# Binding the acyltransferase YncA, one side chain at a time

YncA is a bacterial L-amino acid N-acyltransferase. The site considered here combines a cleft of strands and loops with a neighboring helical surface that carries acidic and aromatic side chains.

Target sequence: MHISHYQAADLREVLDVFDSNVPEHFAESERADFEEFLGAFADHYLVGREEGKVVACGGFAPHRTEPGTWTLCWGMVAAGHHRRGLGARLLRHRLDAIAATGPAAVLLATSQHSAGFFERFGFVTENVVPDGFAPGIDQYDMRLRL

The starting design is a 75-residue minibinder that meets this site with a long N-terminal loop and two helices.

Starting sequence: GDDDDAGDRFGSPKSRPSPYRPVRRNRERIRAVAGDDPELFKELVQALYGVDPDLSDEEIDAEFERIARELLAAR

Folding the sequences together gives this model.
């Protein structure tokens, strides 16, 4: 998998990755939120390619209000490519980039389906909101200190 | 395997309402103001993301109008 910066020309392929994870991991109603994020906050958004196709994407951004705190942003793997270590490779790349800025806290929100994956990287659950993203998709707020 | 990460989301406030609320509420207005200008779209969305999501609907609408006026006047 080759990792590079997201560009506006990647929009369709990145949305295809999102759509492949609906409805199990993302709700269709979140699609507009993701599109708006890509238009406004994609400075550190990354795409992973295999054989010329986007198979994973994700990024990070400064926290809205807390200096020295970062949030992970819209990390996902195309549904046909799960269980190949692609999510872990992209997450490591994002965390290494954040760590290079100095001491940092990293926040994320994820579903019940992915919280265990992030725990293996040292994230700790701080809050759970049942149906926080959509009916049947709980919100896990998690934190890691680098 | 254990790397089936299918999702983390942008922004994770400790409280409700969602930090997306000002943007979601004004989504159609943002597109109407920005038209085909991607930089104006970016500026509008970024500015609204900084608005307190606990404000009333009327206060959020007023914040959108103020932000849009300022950004248009600066062009």
């Amino acid at each position: 998998m080759h990792i590079s910066h997201y560009q506006a020309a990647d929009l369709r392929e990145v949305l295809d990755v999102f759509d492949s994870n609906v409805p199990e991991h993302f709700a269709e109603s979140e699609r507009a939120d993701f599109e708006e994020f890509l238009g406004a906050f994609a400075d550190h958004y990354l795409v992973g390619r295999e054989e010329g196709k986007v198979v994973a994407c994700g990024g990070f951004a400064p926290h809205r209000t807390e200096p020295g705190t970062w949030t992970l942003c819209w990390g996902m793997v195309a549904a046909g490519h799960h269980r190949r270590g692609l999510g872990a490779r992209l997450l490591r790349h994002r965390l290494d980039a954040i760590a290079a800025t100095g001491p940092a806290a990293v926040l994320l929100a994820t579903s019940q389906h992915s919280a265990g994956f992030f725990e293996r990287f040292g994230f700790v659950t701080e809050n759970v909101v049942p149906d926080g993203f959509a009916p049947g998709i709980d919100q896990y707020d998690m934190r890691l200190r680098l | 395997g254990d790397d089936d990460d299918a999702g983390d989301r942008f922004g994770s406030p400790k409280s409700r309402p969602s930090p997306y609320r000002p943007v979601r509420r004004n989504r159609e207005r943002i597109r109407a103001v920005a038209g085909d200008d991607p930089e104006l779209f970016k500026e509008l969305v970024q500015a609204l993301y900084g608005v307190d999501p606990d404000l009333s609907d009327e206060e959020i609408d007023a914040e959108f109008e103020r932000i849009a006026r300022e950004l248009l006047a600066a062009r």

All structures and effects on binding described here are computed, not measured. Each step mutates the template, meaning the best design so far, and is compared with it.

## The first helix and the loop in the cleft

The first step, Arg27Asn, is predicted to be strongly deleterious. In the binder's first helix, Arg27 lies against the target's Ala32 and forms salt bridges with its Asp33 and Glu36. Asparagine, shorter and uncharged, keeps no stable contact, which suggests that this acidic patch needs reach and positive charge.

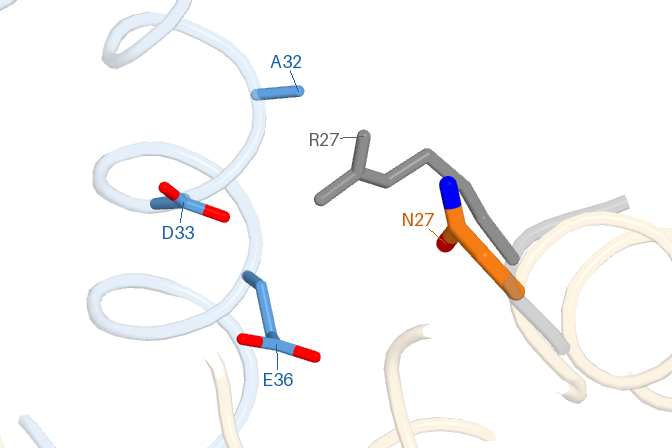
Arg27Asn near target Ala32, Asp33 and Glu36, with the old side chain in gray, the new one in orange and target residues in blue. Only one of the repeated predictions is pictured each time, with dashes for its possible hydrogen bonds; only those that persist from model to model count as bonds in the text.

Asp8Gly with Tyr20Phe is predicted to be neutral, so the template stays. The binder's Asp8 forms a salt bridge with target Arg94 and hydrogen bonds to the target backbone from Cys73 to Gly75. Glycine manages only backbone hydrogen bonds, to target Trp74 and Ala109, while position 20 goes from marginal contact to none that lasts. The contacts do not explain why losing so much costs so little.

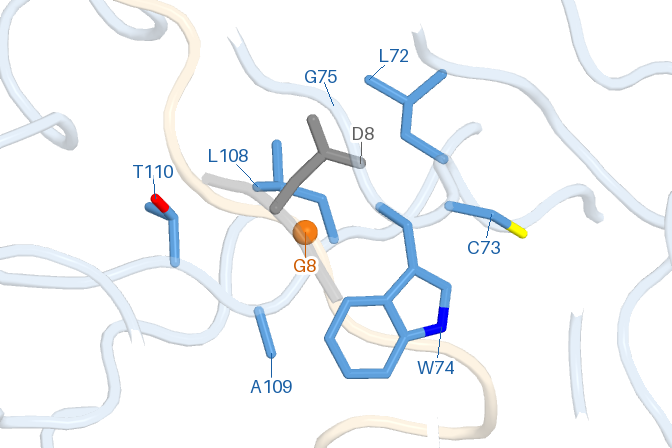
Asp8Gly beside target Cys73, Trp74, Gly75 and Ala109.

Phe10Asn is probably deleterious, according to the calculation. The binder's Phe10 fills a pocket lined by target Phe37, Phe41, Thr71, Cys73 and Trp74. Asparagine touches only Cys73, and a small polar group seems a poor match for these largely nonpolar walls.

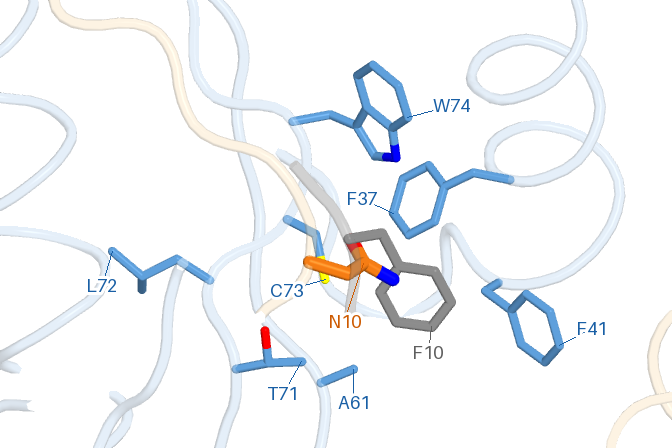
Phe10Asn among target Phe37, Phe41, Cys73 and Trp74.

The calculation strongly disfavors Phe10Tyr combined with Arg27Tyr. It finds no reliable binding arrangement, so the new contacts cannot be read. Losing the Arg27 salt bridges could be enough, leaving the effect of tyrosine at position 10 unknown.

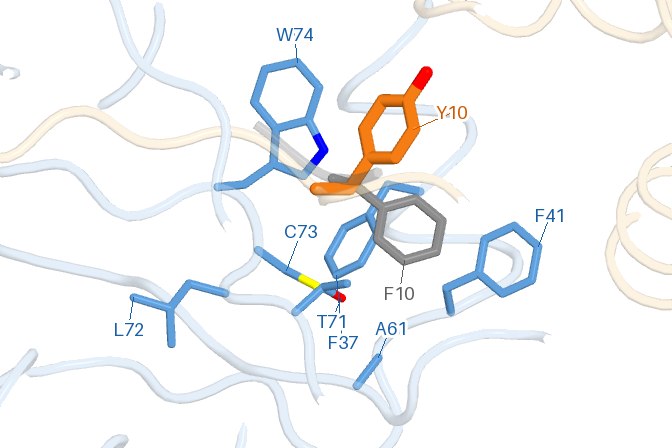
Phe10Tyr with target Phe37, Phe41, Cys73 and Trp74.

## Along the N-terminal loop

Asp5Leu is predicted to be beneficial and becomes the template. The aspartate only grazes the target around Gly75 to Val77, whereas leucine settles against target Asn21, His25 and His82. The binder's Ala6 also gains contact with target Phe118, and its Tyr20 with target Glu36. Replacing an unpaired charge with a nonpolar group plausibly makes this part of the loop easier to bury.

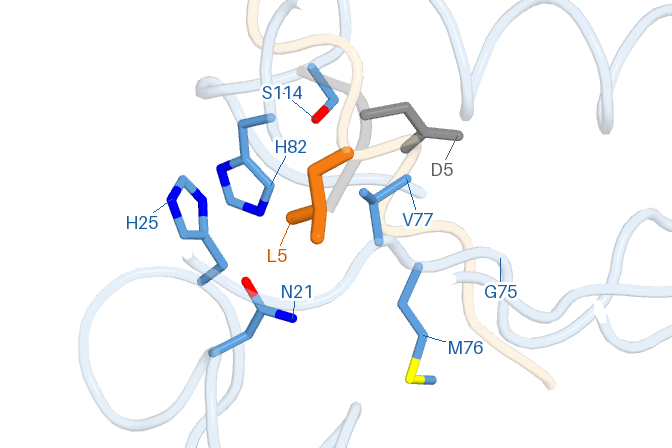
Asp5Leu near target Asn21, His25 and His82.

Gly1Lys is disfavored by the calculation. The binder's terminal glycine has no lasting partner, while lysine reaches target Arg83. That brings like charges together, and repulsion is the likely cost.

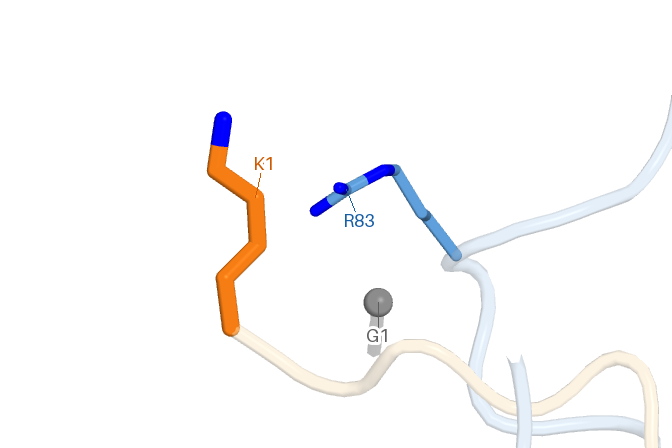
Gly1Lys beside target Arg83, with the old binder laid onto the new pose.

For Phe10Ile, the prediction is essentially no change, and phenylalanine is retained. Isoleucine keeps contact with target Phe37 and Cys73 but loses the rest of the pocket, while the binder's Gly11 and Pro13 pick up target Thr71 and His63. Set beside asparagine, this suggests that nonpolar character matters more here than a ring.

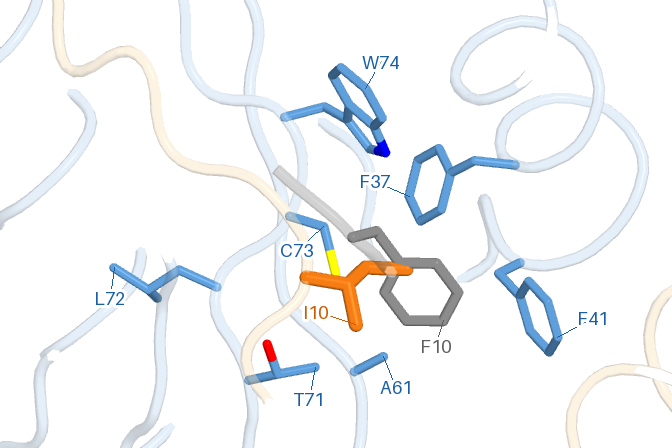
Phe10Ile among target Phe37, Phe41, Cys73 and Trp74.

Together, Leu5Phe and Ser12Ala are predicted to be deleterious. Phenylalanine keeps leucine's partners and adds target Phe26, Met76 and Val77, but alanine gives up the serine's hydrogen bond to target Gln139. The binder's Phe10 also loses contact with target Trp74. Either mutation could be responsible, and more contact at one position does not ensure a better design.

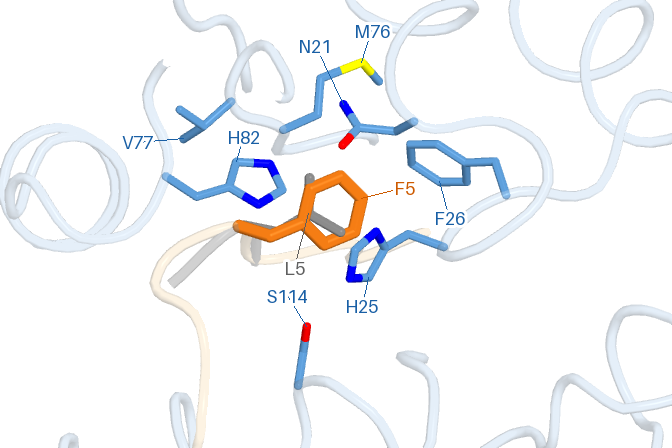
Leu5Phe near target Asn21, His25, Phe26, Met76 and His82.

The calculation disfavors Asp8Ser. Serine engages only target Leu72, abandoning the Arg94 salt bridge and the hydrogen bonds to target Cys73 through Gly75. The binder's Asp4 also lets go of target Arg83 and Arg84. Since glycine was tolerated in a double mutant, charge is unlikely to be the whole explanation; glycine's flexibility may preserve backbone pairing that serine cannot.

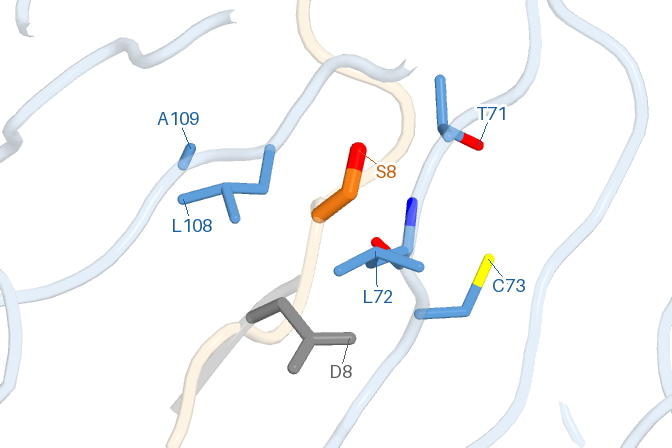
Asp8Ser near target Leu72 and Cys73, with the old binder laid onto the new pose.

## The helical faces and the aromatic pocket

Asp3Ser with Tyr20Trp is favored by the calculation, and both mutations enter the template. Serine drops the aspartate's contacts with target His25 but keeps the backbone hydrogen bond to target His113. In the binder's first helix, tryptophan preserves tyrosine's contacts with target Asp33 and Glu36, including the hydrogen bond to Glu36, and extends to target Phe37 and Phe41. The larger ring is a plausible source of the gain, though neither mutation is tested alone.

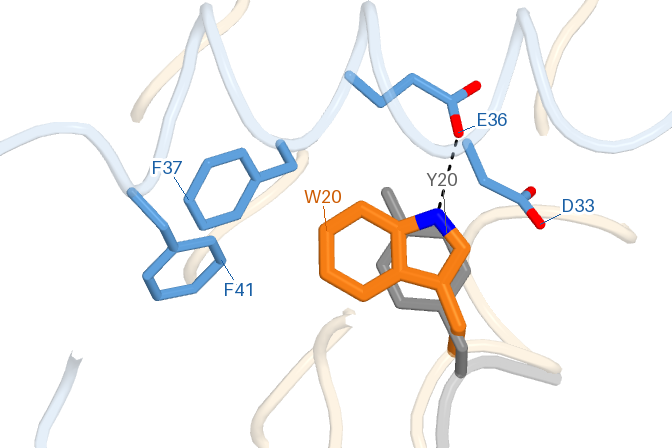
Tyr20Trp against target Asp33, Glu36, Phe37 and Phe41.

Trp20Glu is predicted to be deleterious. Glutamate holds none of the ring's contacts and brings a negative charge toward target Asp33 and Glu36. Both lost packing and repulsion may contribute.

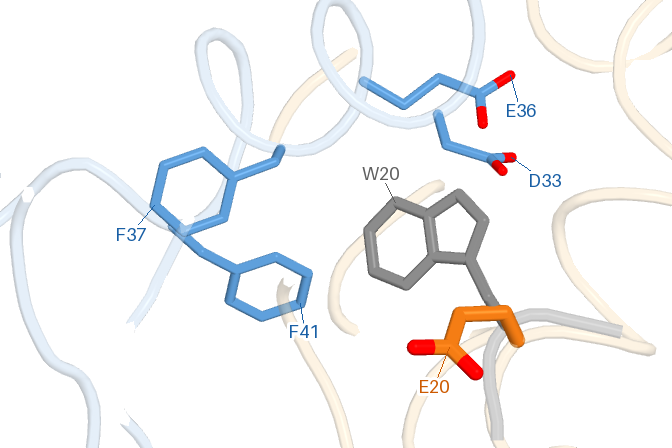
Trp20Glu near target Asp33, Glu36, Phe37 and Phe41.

In the binder's second helix, Tyr49Ala is disfavored by the calculation. Tyrosine rests against target Phe41 and Arg64, whereas alanine reaches only Phe41. The binder's Gly50 gains a backbone hydrogen bond to Arg64, but this apparently does not replace the ring.

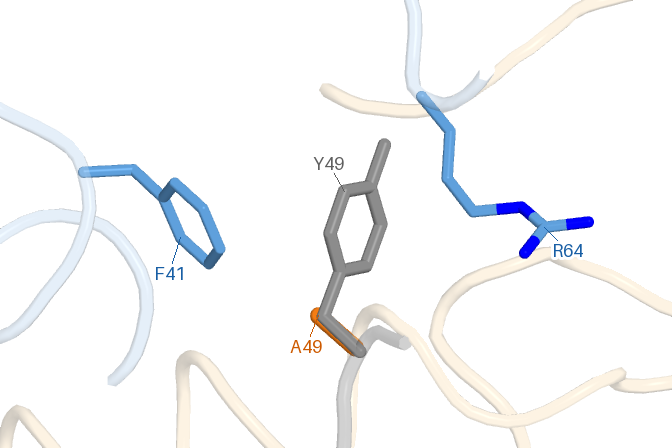
Tyr49Ala beside target Phe41 and Arg64.

A large deleterious effect is predicted for Arg31Tyr. This first-helix arginine merely brushes target Ala32, and tyrosine finds no stable partner. Elsewhere, the binder's Trp20 loses its hydrogen bond to target Glu36, and Phe10 its contact with target Ala61. These small changes do not account for the size of the penalty.

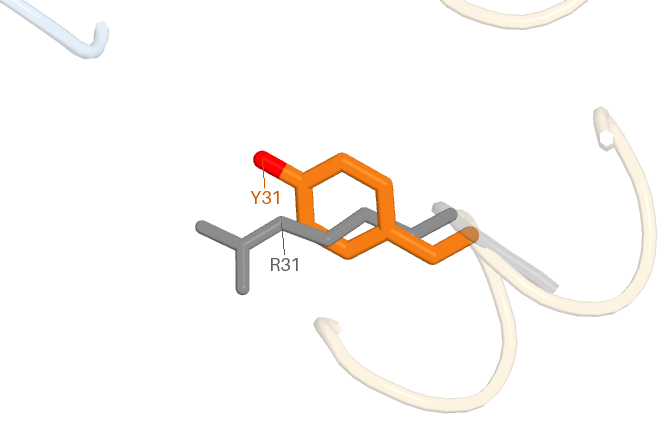
Arg31Tyr, with the old binder laid onto the new pose and no target residue close enough to draw.

Phe10His is predicted to be deleterious. Histidine still meets target Phe37, Phe41 and Cys73, but loses Ala61, Thr71 and Trp74. A polar ring thus fares poorly where isoleucine was tolerated, supporting the idea that this pocket prefers hydrophobic side chains.

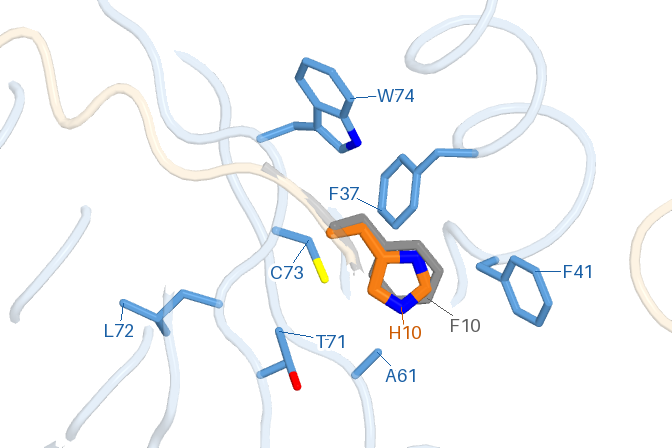
Phe10His among target Phe37, Phe41, Cys73 and Trp74.

Arg27Thr is strongly disfavored by the calculation. Like asparagine, threonine cannot replace the salt bridges to target Asp33 and Glu36. The binder's Trp20 and Val23 also lose contacts with this patch, suggesting that the arginine helps seat the whole helix.

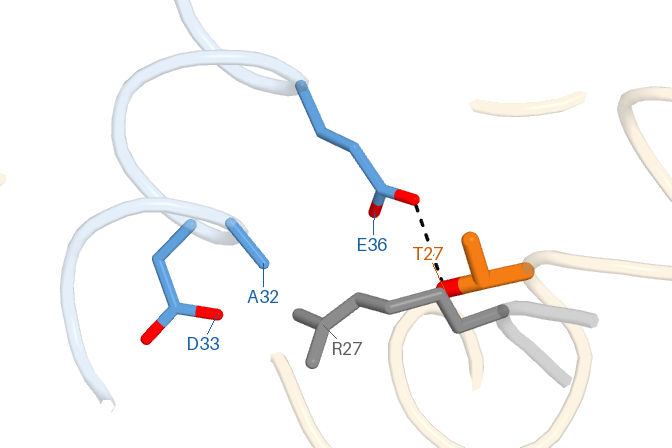
Arg27Thr near target Ala32, Asp33 and Glu36.

Tyr49Arg comes out as strongly deleterious in the prediction. Arginine still touches target Phe41, but places a positive charge near target Arg64, where the tyrosine lay. Repulsion on top of the lost ring would explain why it does worse than alanine.

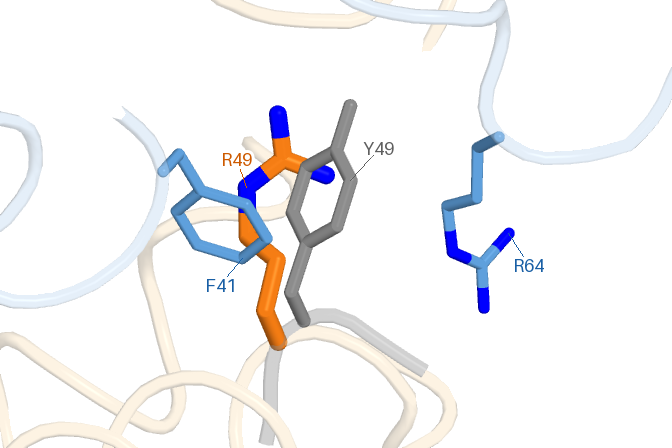
Tyr49Arg beside target Phe41 and Arg64.

Ala6Leu paired with Arg31Tyr is predicted to be neutral, leaving the template unchanged. Leucine keeps alanine's contacts with target Gly75 and Phe118 and its backbone hydrogen bonds to target Thr110 and Ser114. It also reaches target Met76, Gly87, Leu90 and Phe117, while the binder's Tyr31 only skims target Glu36. Because Arg31Tyr alone was so costly, the added nonpolar packing may be compensating, but Ala6Leu is not tested by itself.

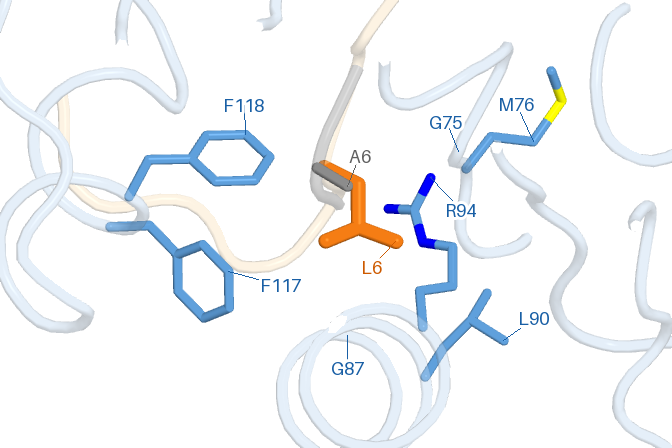
Ala6Leu among target Met76, Leu90, Phe117 and Phe118.

## The interface as a whole

The best design carries Asp3Ser, Asp5Leu and Tyr20Trp. The calculation strongly favors it over the starting design and models its interface with confidence.

Final sequence: GDSDLAGDRFGSPKSRPSPWRPVRRNRERIRAVAGDDPELFKELVQALYGVDPDLSDEEIDAEFERIARELLAAR

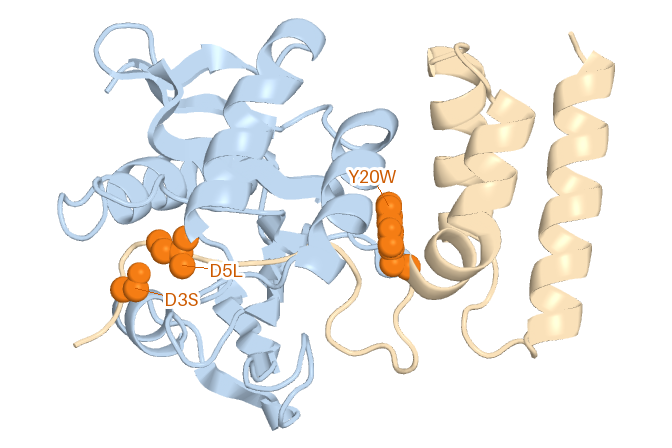
The final complex, with the target in pale blue, the binder in pale orange and the side chains that differ from the start as orange spheres.

In the binder's loop, the predictions favor leucine at position 5, near target His25 and His82, and a hydrophobic residue at position 10, either phenylalanine or isoleucine. They support keeping Asp8, which pairs with target Arg94 and the nearby backbone, although glycine is tolerated alongside Tyr20Phe. A larger nonpolar residue at position 6 remains a possibility.

On the binder's helices, they favor Arg27 opposite target Asp33 and Glu36, and tryptophan at position 20, spanning that acidic patch and the adjacent phenylalanines. Tyr49 suits target Phe41 and Arg64, and Arg31 is worth retaining despite its slight contact.

The changes to avoid at binder positions are polar residues at 10, serine at 8, uncharged replacements at 27 and truncation at 49. The predictions also disfavor like charges across the interface: a positive residue at 1 or 49, facing target arginines, or a negative one at 20, facing the acidic helix.